Substitutions in a nanobody designed against a TfoX/Sxy family protein

The target was a TfoX/Sxy family protein from an Alphaproteobacteria bacterium: MPVSADFRDHLLDQLEPLGPVSARRMFGGAGLYYGSVMFALLINDVMYLKTNEASQDNFEAAGTEPFSYQRGDKQQALKTLWRVPDEVMDDSDDLLSWSRTAVDAALAASRAKSKSSKKKS

The starting binder was a nanobody of 121 residues: EVQLVESGGGTVQPGGSLRLSCEVSGTISDILESGWDRQAPGKQRELVATILDNGRTEYADSVKGRFAISRDKDKNTVYLEMNNLKPEDTAVYYCDVLAVLSDSGSLRLSWGQGTQVTVSS

This is the structural model for those sequences.
């Protein structure tokens, strides 16, 4: 099921204090962007937030799971995007705090240094 | 649209090395995960290696310690260094990316056409 416009627009309103947050429609959902960098994925009215190694611990402690997708005959976990706990979704201050951390993780991944020239034709 | 072009395959003797390259192009806003699968004749396609957008890597048990995946973000190229090759590594190797497309906003798992690796004496 795709993400509802009401769910998406509600989240955008709640996340306004983060800064330049926008949504882009995607097949089956939406991506939330801080500027040009994606920090959240909305699929079937479920929100997934970008993680780094430290913030992933919070999602595991809350008992959520990473986004998964079909890869051949099996499900593959994408361990940099984790479902937001219902308790966080229900608390505007928590959602903003966890989302700010996700923005930081996404920005850090975006700035990750490219490997030096080990290229071959 | 996403295009993946693999290169670097070929025939090598046991114990030899090969470096596969995958150039990724198209209207992409985000690459969330990159990887290599392989398929030997008469076998199911299997995951070989993945690299996440934060640089974290995972490998199939059968290739750990022999294969290394890496990525050059500036050139949108994914590499697979294959060392100490064995006859069991003979397969068509496919590059893949899980990406958000900038023209459609689609989250899509895309695959290349494959490159043949043959390990024979």
């Amino acid at each position: 099921m795709p993400v509802s416009a009401d769910f998406r627009d509600h989240l955008l309103d709640q996340l306004e204090p983060l800064g330049p947050v926008s949504a882009r429609r995607m097949f089956g959902g939406a991506g939330l962007y801080y500027g040009s960098v994606m920090f959240a994925l909305l699929i079937n009215d479920v929100m997934y937030l970008k993680t780094n190694e430290a913030s992933q611990d919070n999602f595991e402690a809350a008992g959520t799971e990473p986004f998964s997708y079909q890869r051949g005959d099996k499900q593959q976990a994408l361990k940099t995007l984790w479902r937001v706990p219902d308790e966080v979704m229900d608390d505007s201050d928590d959602l903003l705090s966890w989302s700010r951390t996700a923005v930081d993780a996404a920005l850090a991944a975006s700035r990750a240094k490219s490997k030096s020239s080990k290229k071959k034709s | 649209e996403v295009q993946l072009v693999e290169s670097g395959g070929g025939t090598v003797q046991p114990g030899g090395s090969l470096r596969l390259s995958c150039e990724v192009s198209g209207t992409i806003s985000d690459i969330l995960e990159s990887g290599w699968d392989r398929q030997a004749p008469g076998k199911q396609r299997e995951l070989v290696a993945t690299i996440l957008d934060n640089g974290r890597t995972e490998y199939a048990d059968s290739v750990k310690g022999r294969f290394a995946i890496s990525r050059d973000k500036d050139k949108n190229t994914v590499y697979l260094e294959m060392n100490n090759l064995k006859p069991e590594d003979t397969a068509v190797y496919y590059c893949d990316v899980l990406a958000v497309l900038s023209d459609s906003g689609s989250l899509r798992l895309s695959w290349g056409q494959g490159t043949q690796v043959t390990v024979s004496s």

The site combined a largely hydrophobic surface, formed by the target's Met26, Met38, Phe67, Tyr69 and Leu78, with the positive charges of its Lys50, Arg71 and Lys79. The nanobody met the hydrophobic surface through its CDR1 and CDR3 loops and paired the charges with acidic side chains. Residues are numbered sequentially along each chain, without an antibody numbering scheme. All structures and effects described here were computed, and none was measured by experiment. Each candidate was made from the best design so far, called the template.

The D30M variant of the binder was predicted to lose much of its affinity. In the template, Asp30 of CDR1 made a hydrogen bond to the target's Tyr33. Methionine is a poor partner for a tyrosine hydroxyl, which may explain the loss, but the candidate could not be placed reliably on the target and its contacts were unknown. Asp30 stayed.

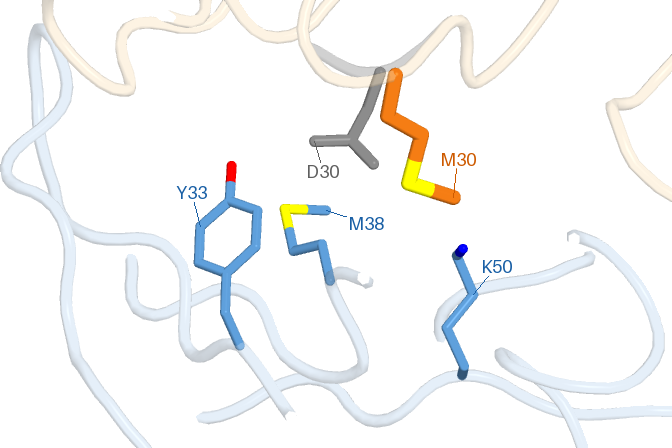
D30M laid onto the template's pose near target Tyr33, Met38 and Lys50, with the old side chain in gray, the new one in orange and target residues in blue. These views use one predicted model apiece and draw its polar contacts as dashes; a bond that most other predictions lack is treated as absent in the text.

The L32D/E33L variant was expected to lose a great deal of affinity for the target. In CDR1, Leu32 had rested against the target's Met38 and Leu78, while Glu33 touched that same leucine and hydrogen-bonded to target Tyr69. The substitutions put a charge at a greasy contact and removed a hydrogen bond acceptor next door. Either could have been responsible, and no dependable binding pose emerged to tell them apart. The pair was dropped.

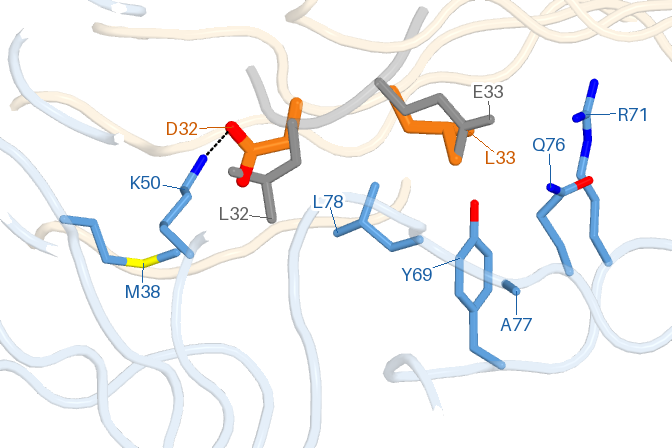
L32D/E33L with nearby target residues including Met38, Tyr69 and Leu78.

There was reason to expect that S34T made binding neither stronger nor weaker. Ser34 of CDR1 had no consistent contact with the target, and threonine's extra methyl group did not create one. The template was unchanged.

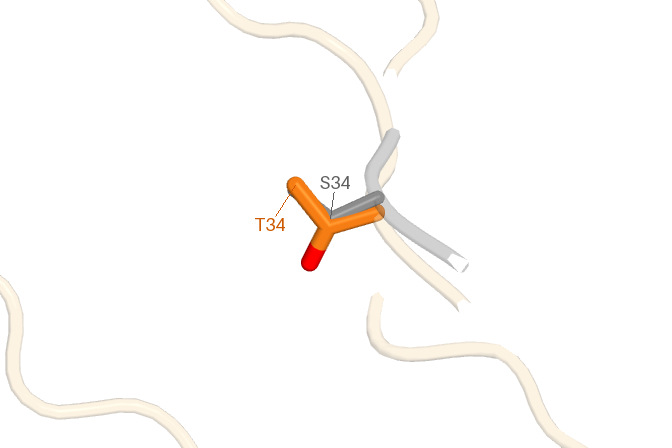
S34T, with no target residue near enough to be drawn.

For L98M, the prediction was weaker binding than the template's. Leu98 of CDR3 had lain against the ring of the target's Tyr69. Methionine is also hydrophobic, but it is longer and more flexible, so the position may depend on leucine's shape. The candidate's placement was too uncertain to confirm this, and leucine was retained.

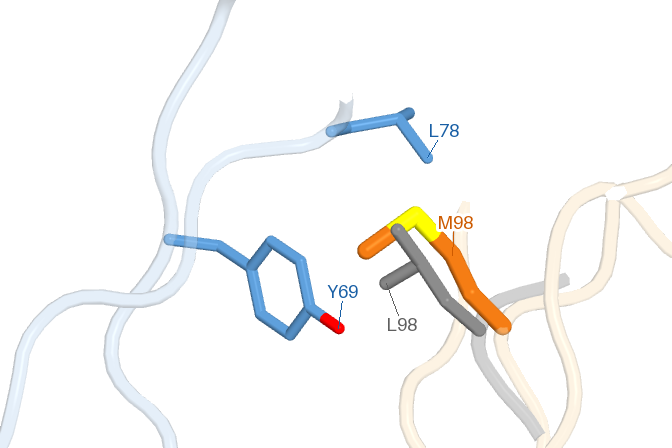
L98M laid onto the template's pose beside target Tyr69 and Leu78.

The G105P variant gained predicted affinity. Gly105 of CDR3 had only grazed the target's Arg25, Met26 and Phe27, whereas proline packed against Met26 and made a backbone-to-backbone hydrogen bond with Phe27. Its ring supplies nonpolar surface and restricts the backbone, which probably helped hold the loop where that bond could form. This candidate became the template.

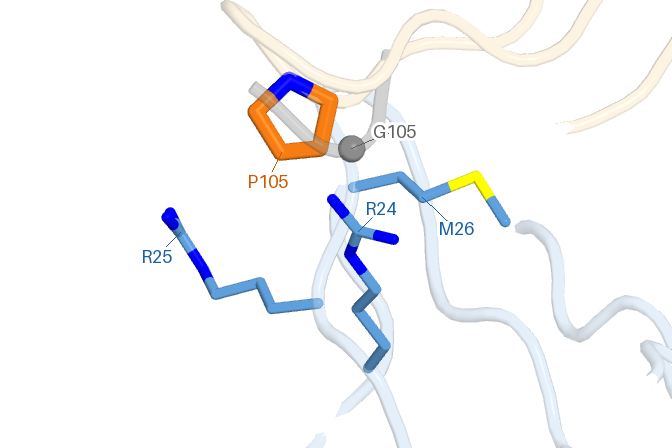
G105P beside target Arg24, Arg25 and Met26.

The L52A variant was expected to gain affinity for the target. Leu52 of CDR2 had pressed against target Thr80, which alanine scarcely reached. Elsewhere, the binder's Asp30 gained packing against target Tyr33, and the binder's Arg56 settled against target Lys79 while giving up its packing and salt bridge with target Glu53. The smaller side chain may have let the surrounding loops seat better, although the contacts alone did not establish why the trade was favorable. L52A was carried forward.

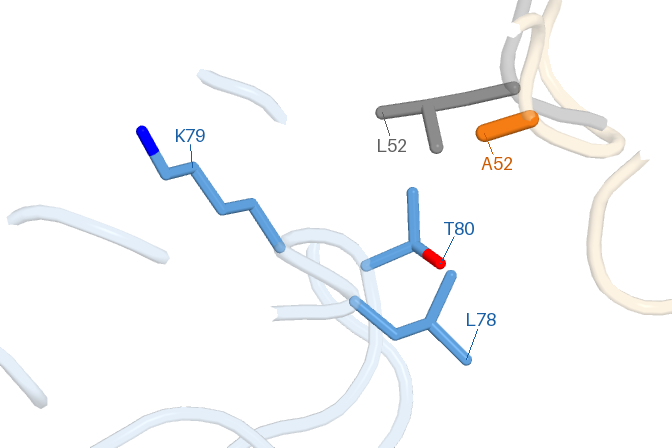
L52A beside target Leu78, Lys79 and Thr80.

There was reason to expect that P105D made binding weaker. Aspartate preserved the backbone hydrogen bond to the target's Phe27 but lost the packing against its Met26. Together with the glycine result, this suggested that proline offered more than the hydrogen bond, through its nonpolar ring, its stiffness or both. Pro105 remained.

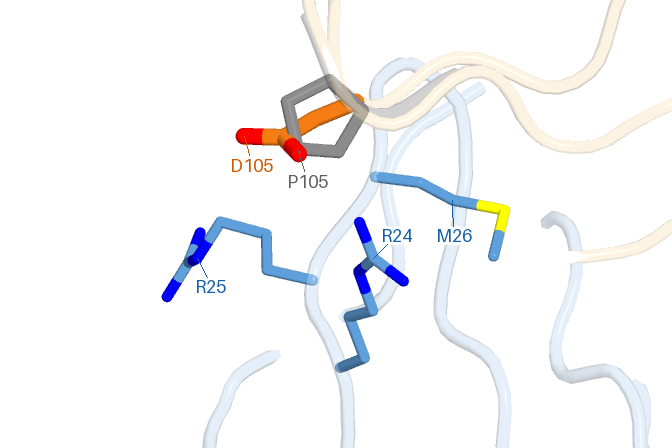
P105D beside target Arg24, Arg25 and Met26.

For L32I/V100L, computed binding was greatly weakened relative to the template. The binder's Leu32 had contacted target Met38 and Leu78, and its Val100, in CDR3, had contacted target Met26. Both substitutions kept the hydrophobic character but moved the branch point of the side chain, which can spoil a close fit. With no trustworthy pose for the candidate, the loss could not be assigned to either, and neither was kept.

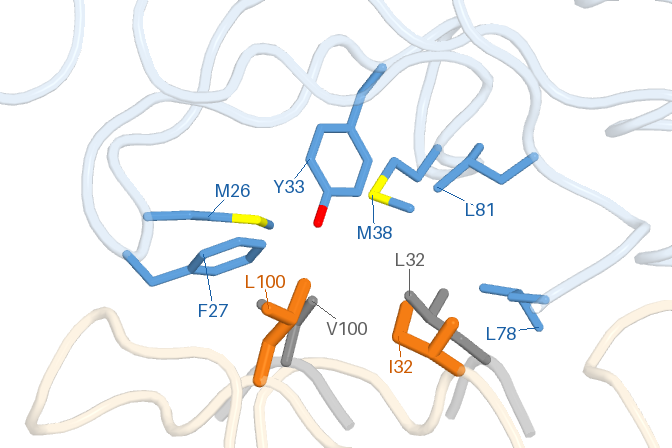
L32I/V100L with nearby target residues including Met26, Met38 and Leu78.

The V100I/L109F variant gained affinity in the model. Ile100 kept valine's contact with the target's Met26 and also reached its Met38, as suits a side chain with the same branching and one more carbon. Further along CDR3, Phe109 lay against target Tyr69 and Arg71 as leucine had, now offering a flat aromatic face of the kind both residues often pack against. The share owed to each substitution was unknown, and both entered the template.

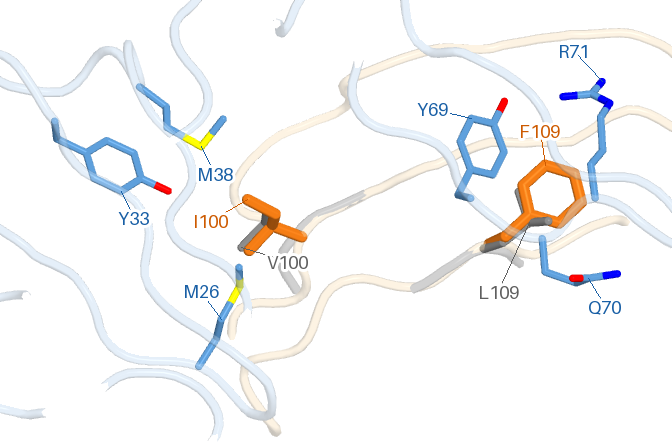
V100I/L109F with nearby target residues including Met26, Met38, Tyr69 and Arg71.

The L98I variant was expected to lose much of its affinity for the target. Isoleucine still touched target Tyr69, so the contacts did not explain the drop. Since methionine had also fared badly here, leucine's particular shape seemed to matter more than hydrophobicity alone. The template kept Leu98.

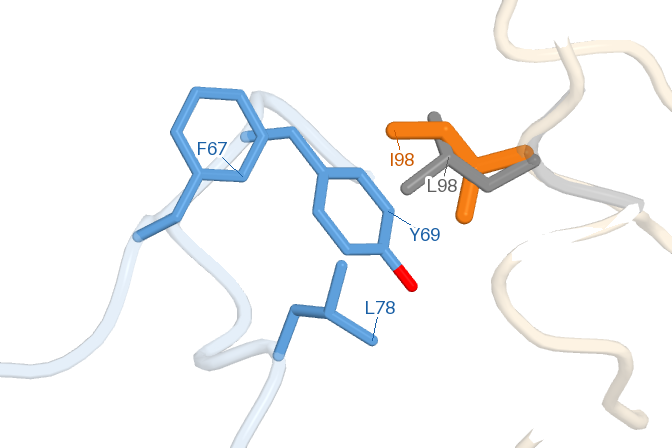
L98I beside target Phe67, Tyr69 and Leu78.

There was reason to expect that S106T left binding about as strong as before. Serine and threonine at this CDR3 position both merely brushed the target's Met26 and Phe27, so the added methyl group apparently found little to do. It was not adopted.

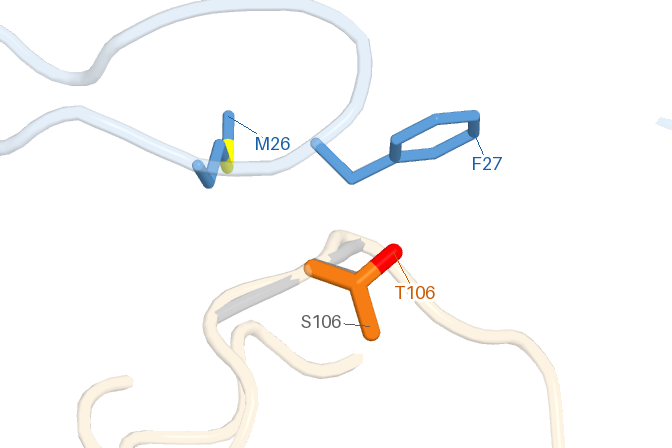
S106T beside target Met26 and Phe27.

For S106T/F109H, predicted binding was essentially unchanged relative to the template. Thr106 again only skimmed the target, and His109 took over phenylalanine's contacts with target Tyr69 and Arg71. That arginine gained packing from the binder's Asp96 and lost it from the binder's Leu47. Because S106T had been neutral alone, histidine's more polar ring appeared to be an adequate stand-in for phenylalanine. The template stayed as it was.

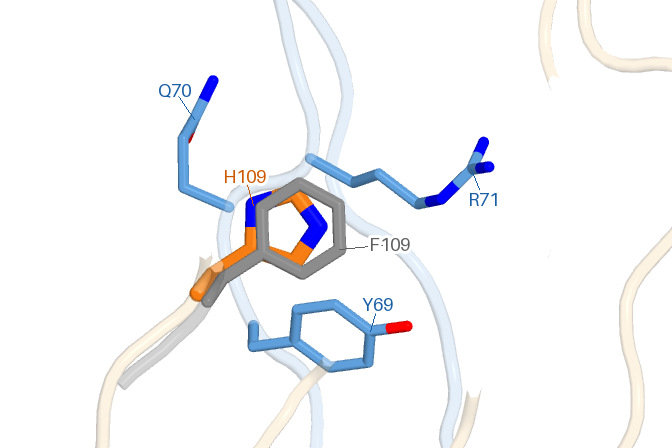
F109H beside target Tyr69, Gln70 and Arg71.

The N54D variant kept roughly the same predicted affinity. Asn54 of CDR2 sat against the target's Ala109, and the similarly sized aspartate did likewise. The binder's Arg56 rearranged, leaving an awkward approach to the positive charge of target Lys79 to hydrogen-bond with that residue's backbone and with target Thr51, and to touch target Glu53. These attractive-looking changes brought no net gain, and Asn54 was retained.

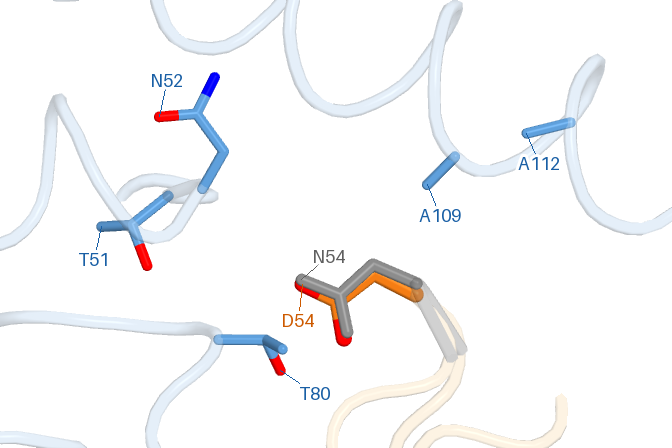
N54D with nearby target residues including Thr51, Thr80 and Ala109.

The D30T variant was expected to lose affinity for the target. Asp30 had both hydrogen-bonded to and packed against target Tyr33, while threonine hardly touched it. As methionine had also lost ground here, the tyrosine seemed to favor the reach and hydrogen bonding of aspartate's carboxylate. The substitution was set aside.

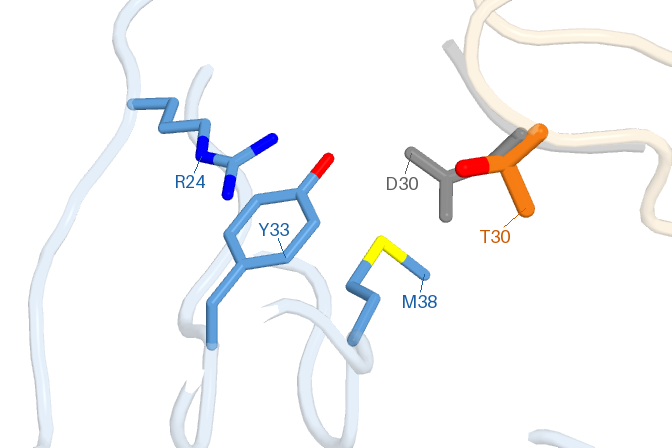
D30T beside target Arg24, Tyr33 and Met38.

There was reason to expect that I100M/F109E made binding far weaker. Met100 held on to the target's Met26 but lost Met38, and Glu109 lost target Tyr69, touching Arg71 without forming a salt bridge. The binder's Leu107 picked up a contact with target Met26, and its Arg56 moved off target Lys79. Reduced hydrophobic packing was a plausible cause, though neither substitution was tried alone. Both were discarded.

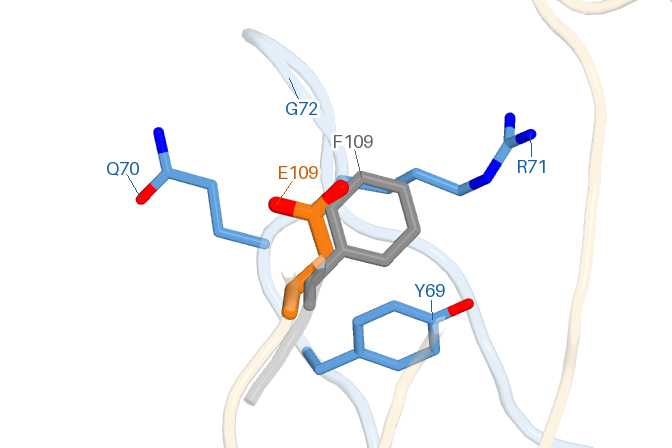
F109E beside target Tyr69, Gln70, Arg71 and Gly72.

For D96F, computed binding was about level with the template. Asp96, at the base of CDR3, had formed a salt bridge with the target's Arg71, and phenylalanine packed against the arginine instead. The binder's Asp30 also lost its packing against target Tyr33. An aromatic contact may have made up for the missing charge pair, but with no gain, Asp96 stayed.

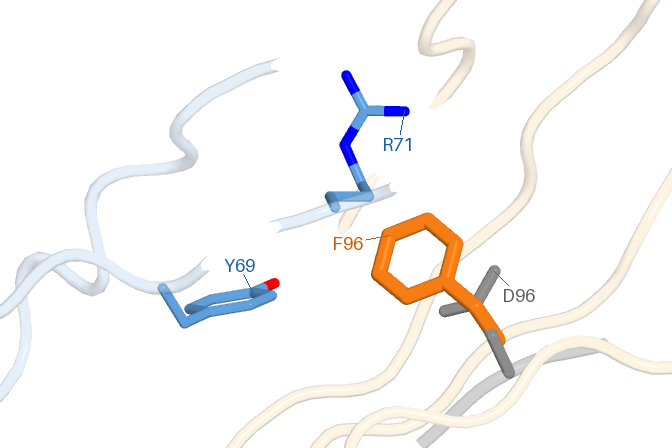
D96F beside target Tyr69 and Arg71.

The G55Q variant was predicted to keep about the same affinity. Gly55 of CDR2 had made only glancing contact with the target's Lys113, and glutamine lay against it more fully. Contact between such flexible side chains may be worth little, and the substitution was not taken up.

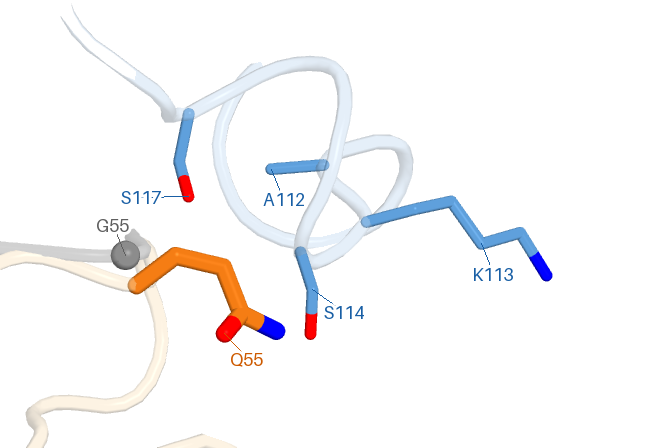
G55Q beside target Ala112, Lys113, Ser114 and Ser117.

The best design overall carried L52A/V100I/G105P/L109F. It was predicted to bind far better than the starting nanobody, and its interface was modelled with confidence.

Its sequence was: EVQLVESGGGTVQPGGSLRLSCEVSGTISDILESGWDRQAPGKQRELVATIADNGRTEYADSVKGRFAISRDKDKNTVYLEMNNLKPEDTAVYYCDVLAILSDSPSLRFSWGQGTQVTVSS

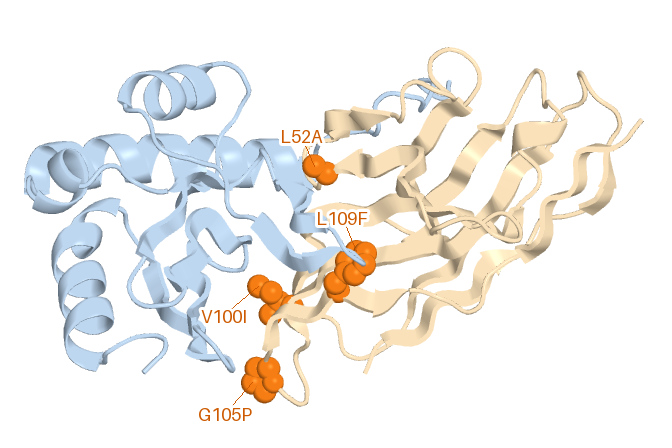
The final complex, with the target in pale blue, the binder in pale orange and the side chains changed by L52A/V100I/G105P/L109F as orange spheres.

Taken together, the predictions favored a binder with closely fitted nonpolar side chains in CDR3. These were Leu98 against the target's Tyr69, Ile100 across its Met26 and Met38, and Pro105 against Met26 with a backbone hydrogen bond to target Phe27. Binder position 109 accepted either phenylalanine or histidine against target Tyr69 and Arg71, though the evidence for positions 100 and 109 came from paired substitutions. In CDR1, the predictions favored Asp30 facing target Tyr33, and Leu32 and Glu33 kept together at target Leu78 and Tyr69. In CDR2, they preferred a small alanine to leucine at position 52. Around these contacts, the binder's Asp37 and Asp96 paired with target Arg71, its Asp53 with target Lys50 and its Glu58 with target Lys79, although position 96 also tolerated an aromatic ring.

The predictions argued against replacing the binder's Asp30 or Leu98, even with something as similar as isoleucine is to leucine. They also disfavored candidates that put an acidic side chain at the nonpolar contacts of binder positions 32, 105 or 109, despite the positive charges around the site.